Researcher: The target is a bacterial 4-oxalomesaconate tautomerase, possibly one domain of it: MTFDLASDLRAVPCILMRGGTSRGPFFLASDLPADIAARDRVLLAAMGSPDPRQIDGLGGAHPLTSKAGIVAPDTSGQADLAFTFAQLQPHADTVDTTPNCGNMLAAVVPFAIESGLIRPGADTTRVRVLTRNTGMLCDITVPTPGV

The starting binder is a nanobody, numbered sequentially along its chain: QVQLVESGGGLVQAGGSLRLSCAASGRTDIILTVGWFRQAPGKEREIVGAIRLTNGDTYYADSVRGRVTISRDYAQNTVYLQMNSLKPEDTAVYYCAAAKVIIVDDDIKPSDFDYWGQGTQVTVSS

Here is the predicted structure of the unmutated complex.
């Protein structure tokens, strides 16, 4: 939900996730602007970049802790989900979506379940993910006991 | 916002075949799973099968496995249910349903679906 009462503040839903040795906010693509420049401004604001210390955002003042994930349903017919990895820098106003990140990829399916994009399986959940950065297809299985 | 219209129902003799269509209109971009259900008189609505629109994976209930096929036409926003070797027990109103989520589990219930068609009657005579 986005509140516009103050006009300069925007609320964008996200979930802070851990993937392997990485962590960062995950977003549904539908909660971000479709325009790439506008999307990237939201990511920069959310992380607190540019600022070497990222005091006003979620970033950890290091490239390894300045990572974001974007998840959407896949529309290409190849997979269930599409994943875009975004690399930010504390000191820069850039968003780099050319590299992939295997650690952040590990959080995609848990995020999709938590955000209501996937109804999980009873014991395990198997999902195919298309990585938009590199075009790679990945089959990911996560345990979902008690669902 | 999403409208579903079934067609292709009718009367058919046992052993025959029938193809049902489910045409979607409106906000079809939000639909991720389509299911076919049926309801015979005096019985609860039951799953026949489903298809994930993202990757085309299909699920079929045991009672119809091997006799039905679900397919899709992305260009026309249409999902089909091909039914073969029909039996009198297949007589029911058939419903198309759509969900805004990807359903991974094979325990698929009517409550998983957000939008419903009005149904089409299939009658299989002996």
């Amino acid at each position: 939900m986005t509140f516009d009462l103050a006009s300069d503040l925007r609320a964008v839903p996200c979930i802070l996730m851990r993937g392997g040795t990485s962590r960062g906010p995950f977003f549904l693509a539908s909660d971000l602007p479709a325009d790439i420049a506008a999307r990237d401004r939201v990511l920069l604001a959310a992380m607190g970049s540019p600022d070497p210390r990222q005091i006003d955002g979620l970033g950890g003042a290091h490239p390894l802790t300045s990572k974001a994930g974007i998840v959407a349903p896949d529309t290409s017919g190849q997979a269930d989900l599409a994943f875009t990895f975004a690399q930010l820098q504390p000191h820069a106003d850039t968003v780099d979506t050319t590299p992939n990140c295997g650690n952040m990829l590990a959080a995609v399916v848990p995020f999709a379940i938590e955000s209501g994009l996937i109804r999980p399986g009873a014991d395990t959940t198997r999902v195919r993910v298309l990585t938009r950065n590199t075009g790679m297809l990945c089959d990911i299985t996560v345990p979902t006991p008690g669902v | 916002q999403v409208q579903l219209v079934e067609s292709g129902g009718g009367l058919v003799q046992a052993g025959g075949s029938l193809r049902l269509s489910c045409a979607a209109s409106g906000r079809t971009d939000i639909i991720l799973t389509v299911g076919w259900f049926r309801q015979a008189p005096g019985k609860e609505r039951e799953i026949v099968g489903a298809i994930r629109l993202t990757n085309g994976d299909t699920y079929y209930a045991d009672s119809v496995r091997g006799r039905v096929t679900i397919s899709r036409d992305y260009a026309q926003n249409t999902v089909y249910l091909q039914m073969n070797s029909l039996k009198p027990e297949d007589t029911a109103v058939y419903y198309c349903a759509a969900a805004k989520v990807i359903i991974v589990d094979d325990d698929i219930k009517p409550s998983d679906f957000d939008y419903w068609g009005q149904g089409t009657q299939v009658t299989v005579s002996s």

Modeller: All structures and mutation effects here are inferred from computer predictions, not measured.

Researcher: What does changing the binder's Arg52 to Tyr do?

Modeller: It brings a large predicted loss. Arg52, in CDR2, forms a salt bridge with the target's Asp80, and the mutant cannot be reliably placed on the target. A bulky, neutral ring probably cannot replace that charge pairing. The starting design remains the parent.

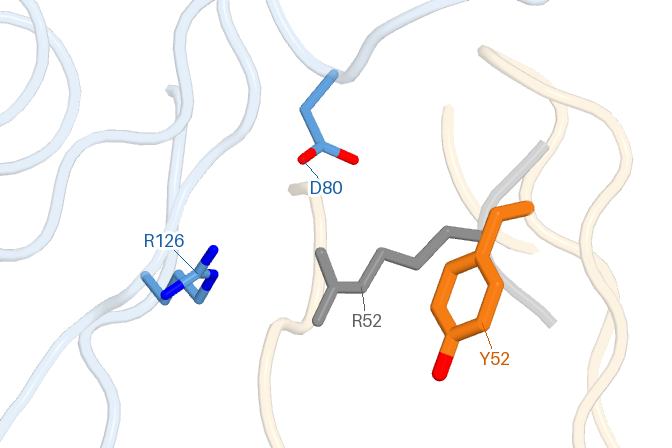
Arg52 to Tyr near target Asp80 and Arg126, with the old side chain gray, the new one orange and target residues blue. Only one of the repeated predictions is pictured each time, with dashes for its possible hydrogen bonds; the text counts only contacts that most of the models share.

Researcher: And Leu32 to Ile, in CDR1?

Modeller: The predicted effect is strongly negative. Both side chains rest against the target's Pro73, but target Arg119 loses its packing with binder Ile103 and its salt bridge with binder Asp105. Isoleucine branches nearer the backbone, which may shift how the loops sit.

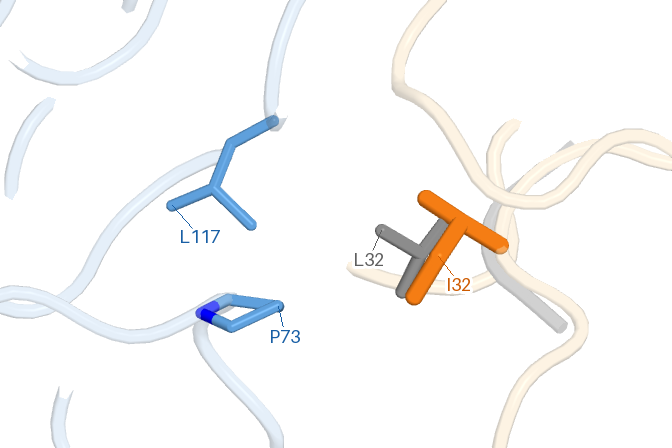
Leu32 to Ile beside target Pro73 and Leu117.

Researcher: What about Leu32 to Phe, Ile103 to Phe and Asp112 to Asn together?

Modeller: A large predicted loss, with no dependable binding arrangement. In the parent, Leu32 meets target Pro73, while CDR3's Ile103 and Asp112 lie against target Arg119, the aspartate forming a salt bridge. The two rings may crowd the interface, but no single mutation can be blamed.

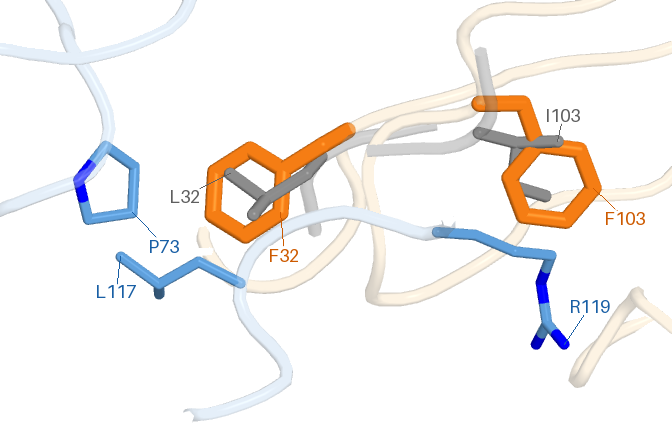
Leu32 to Phe and Ile103 to Phe, with target Pro73, Leu117 and Arg119.

Researcher: How does Lys109 to His, in CDR3, fare?

Modeller: The predicted effect is neutral. Lysine only grazes the target's Arg119, and histidine makes no consistent contact, so little seems to be at stake in this exchange. The parent keeps lysine.

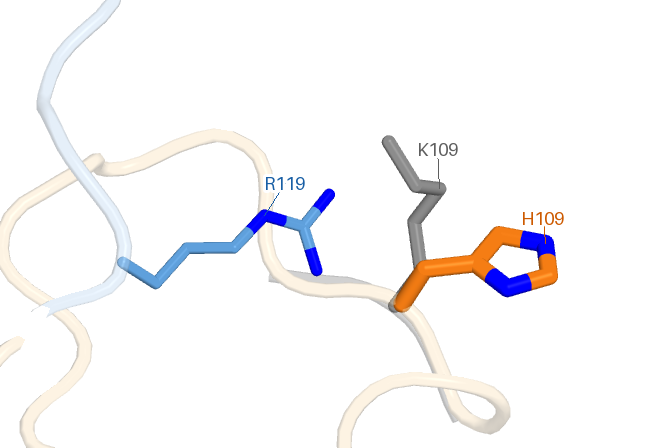
Lys109 to His near target Arg119.

Researcher: Suppose Asn55 to Gly is paired with Lys109 to Glu.

Modeller: The prediction is essentially unchanged, and neither is kept. In CDR2, Asn55 touches target Ala79 and hydrogen-bonds to target Asp80, whereas glycine bonds to Ala79 backbone to backbone. Glu109 has no lasting partner. Elsewhere, binder Val104 gains contacts with target Arg119 and Gly121 as binder Asp105 loses them, and binder Asp57 nears the like-charged Asp80. These shifts may cancel out.

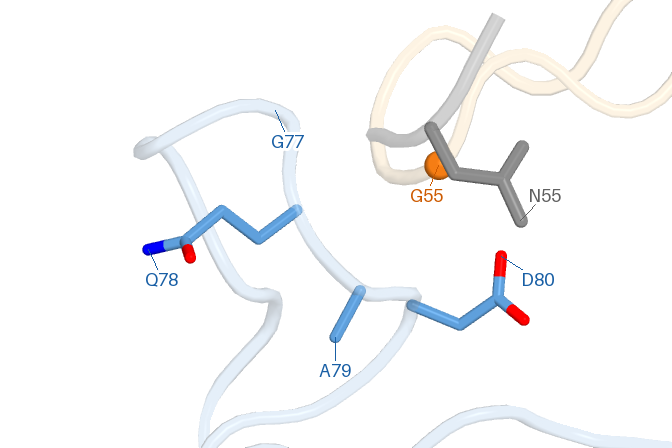
Asn55 to Gly alongside target Gly77, Gln78, Ala79 and Asp80.

Researcher: What happens with Leu32 to Val?

Modeller: The predicted effect is negative. Valine still reaches target Pro73, but the binder loses the same two contacts with target Arg119 as it does with isoleucine. Both replacements branch at the beta carbon, suggesting that this shape fits poorly. The contacts don't explain why valine costs less.

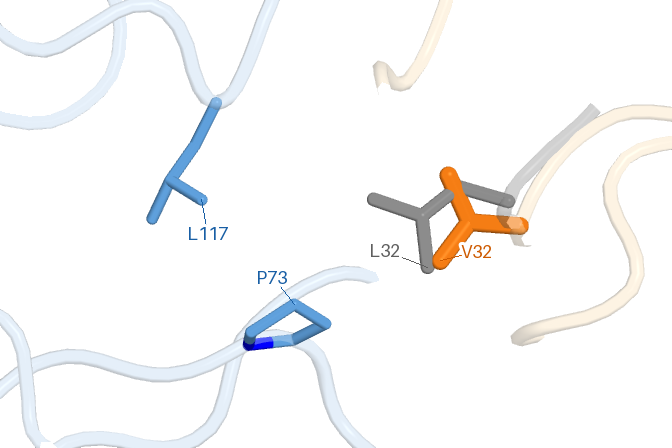
Leu32 to Val beside target Pro73 and Leu117.

Researcher: And Val101 to Ile, in CDR3?

Modeller: Neither a predicted gain nor a loss. Either residue packs against the target's Leu117, so the extra carbon seems tolerated, although binder Ile103 slips off target Arg119. The parent is still the starting design.

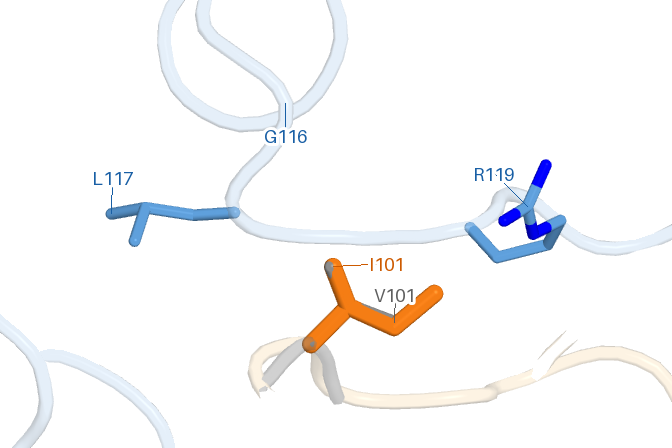
Val101 to Ile with target Gly116, Leu117 and Arg119.

Researcher: What does Lys109 to Arg do?

Modeller: It gives a predicted gain, and this mutant becomes the parent. Where lysine brushes target Arg119, arginine holds no steady contact with the target. However, binder Asp105 gains a hydrogen bond to the backbone of target Ala122, so the benefit may be indirect, through the shape of CDR3.

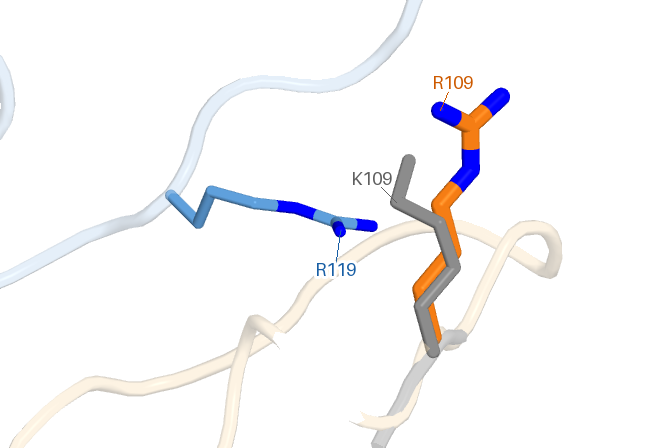
Lys109 to Arg near target Arg119.

Researcher: How about Ile102 to Ser with Asp107 to Leu, both in CDR3?

Modeller: The predicted loss is large, and the mutant finds no convincing position. The parent's Ile102 nestles against target Asp80 and Ile118 while its backbone pairs with those of target Leu117 and Arg119. Binder Asp107 also hydrogen-bonds to Arg119 through its backbone. Small, polar serine plausibly removes a hydrophobic anchor, though the two mutations cannot be separated.

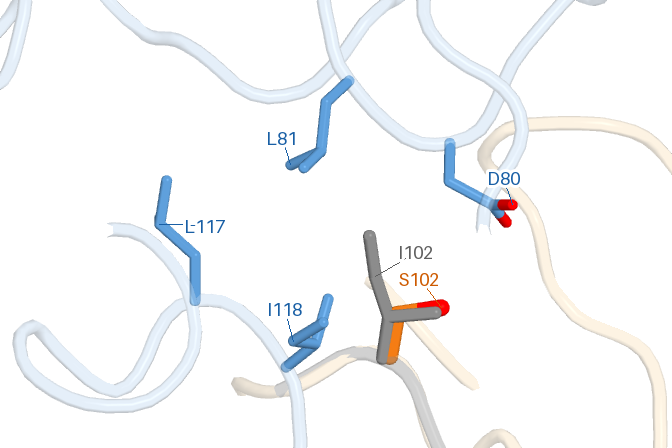
Ile102 to Ser among target Asp80, Leu81, Leu117 and Ile118.

Researcher: And Asp105 to Tyr, in the same loop?

Modeller: That is a predicted loss. Aspartate makes a salt bridge with target Arg119, touches target Gly121 and hydrogen-bonds to the backbone of target Ala122. Tyrosine lies against Arg119 and Gly121 but makes neither polar interaction, and packing alone apparently does not compensate.

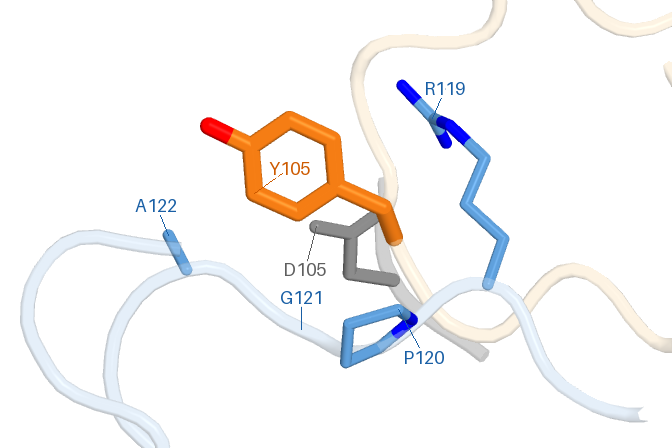
Asp105 to Tyr by target Arg119, Pro120, Gly121 and Ala122.

Researcher: What follows from Asp112 to Arg?

Modeller: A strongly negative predicted effect. Aspartate packs against the target's Arg119 and pairs with its charge, while the mutant has no trustworthy modelled complex. Putting a second positive charge beside Arg119 probably causes repulsion.

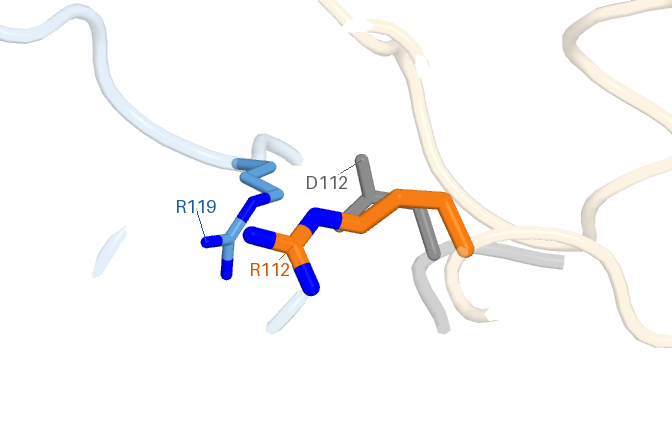
Asp112 to Arg next to target Arg119.

Researcher: Back in CDR2, what about Arg52 to Pro?

Modeller: The predicted effect is negative. Proline makes no persistent contact, so the salt bridge to target Asp80 goes, as does the hydrogen bond that the parent's Thr54 makes to it. Together with the tyrosine mutant, this suggests that Asp80 favors a positive partner here.

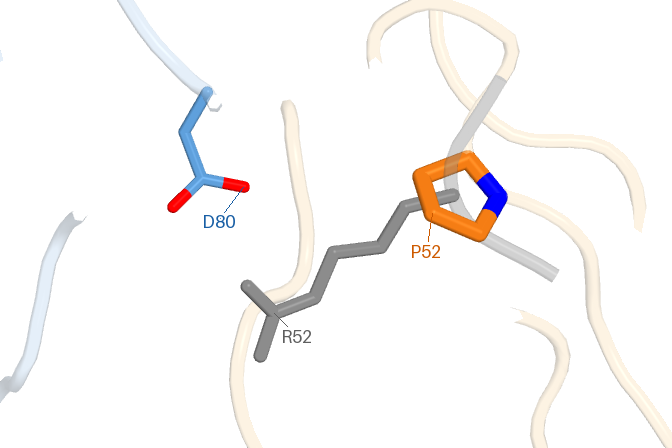
Arg52 to Pro with target Asp80.

Researcher: And Thr54 to Asp?

Modeller: It produces a large predicted loss. Threonine touches and hydrogen-bonds to the target's Asp80, and with aspartate the binder's placement becomes uncertain. Two neighboring carboxylates would be expected to repel. The parent still carries only Lys109 to Arg.

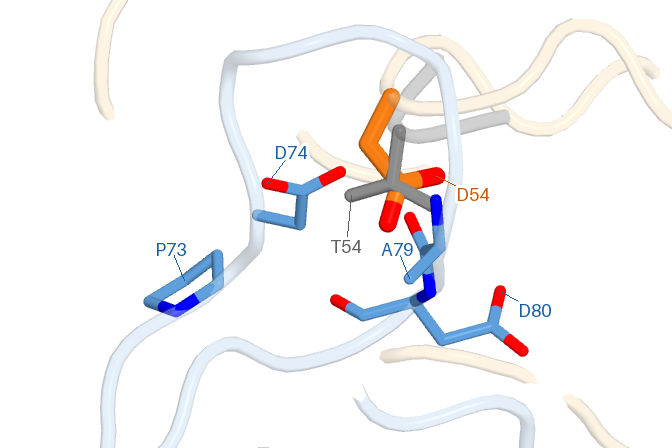
Thr54 to Asp, laid onto the parent's pose, with target Pro73, Asp74, Ala79 and Asp80.

Researcher: What do Thr54 to Arg and Asp112 to Phe do together?

Modeller: The predicted effect is positive, and both enter the parent. Arg54 gives up threonine's hydrogen bond to target Asp80 but still packs there, and it reaches target Pro73 and hydrogen-bonds to the backbone of target Asp74. Phe112 loses the salt bridge yet stays against target Arg119, perhaps because aromatic rings pair well with cations.

Binder Arg52, Val101 and Ile102 gain contacts with target Arg126, Ile118 and Leu81, respectively. Meanwhile, binder Val104 leaves Ile118, and binder Asp105 leaves target Gly121 and Ala122. A long, positive side chain plausibly suits the acidic patch around Asp80, but neither mutation can take the credit alone.

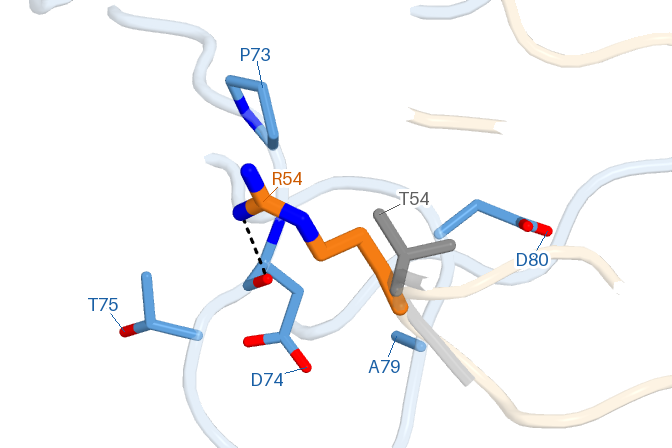
Thr54 to Arg with target Pro73, Asp74, Thr75, Ala79 and Asp80.

Researcher: What about combining Asn55 to Gly, Asp57 to Glu and Ile103 to Leu?

Modeller: They yield a predicted gain and are carried forward. Gly55 trades asparagine's contacts with target Ala79 and Asp80 for a hydrogen bond between its backbone and that of Ala79. Also in CDR2, the longer Glu57 moves a salt bridge from target Arg128 to target Arg126, possibly offsetting the like charge of binder Arg52, now nearby.

Leu103 settles against target Arg119, which isoleucine only skims in the parent, and binder Asp105 regains target Gly121 and Ala122. Each mutation's share is unknown, and Gly55 also appears in an earlier, neutral pair.

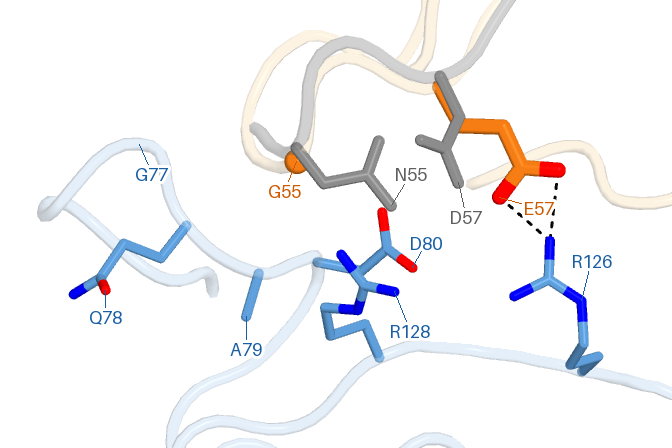
Asn55 to Gly and Asp57 to Glu, with target Gly77, Gln78, Ala79, Asp80, Arg126 and Arg128.

Researcher: Which design is best overall?

Modeller: That mutant, which shows a large predicted gain over the start and a confidently modelled interface. It carries Thr54 to Arg, Asn55 to Gly, Asp57 to Glu, Ile103 to Leu, Lys109 to Arg and Asp112 to Phe.

Its sequence is: QVQLVESGGGLVQAGGSLRLSCAASGRTDIILTVGWFRQAPGKEREIVGAIRLRGGETYYADSVRGRVTISRDYAQNTVYLQMNSLKPEDTAVYYCAAAKVILVDDDIRPSFFDYWGQGTQVTVSS

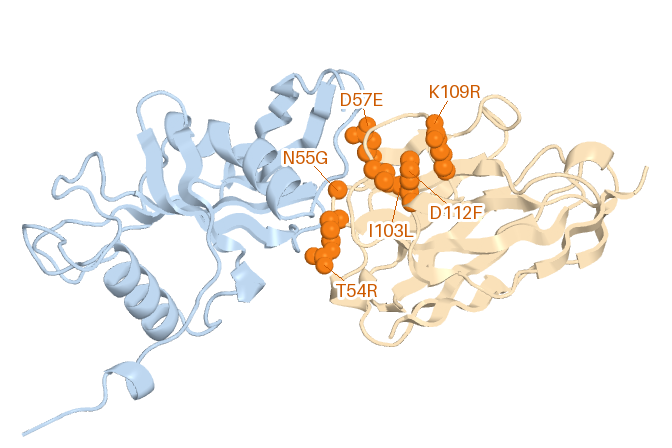
The whole final complex, with the target pale blue, the binder pale orange and side chains that differ from the start as orange spheres.

Researcher: So what does this target want from a binder?

Modeller: The predictions favor a CDR3 that pairs its backbone with the target's Leu117 to Arg119 stretch, with aliphatic side chains at binder positions 101 to 104, centered on Ile102. They favor Asp over Tyr at 105 and, apparently indirectly, Arg at 109. Position 112 can meet target Arg119 with Asp or, at least alongside Arg54, with Phe.

In CDR2, they favor Arg52 facing target Asp80. Arg54 near that acid, Gly55 against the target's backbone and Glu57 beside target Arg126 are supported only in combinations. In CDR1, leucine at 32 is the preferred partner for target Pro73.

The predictions argue against an acid at binder position 54, arginine at 112, beta-branched residues at 32 and the removal of Arg52. Less certainly, they also disfavor a small polar residue at 102.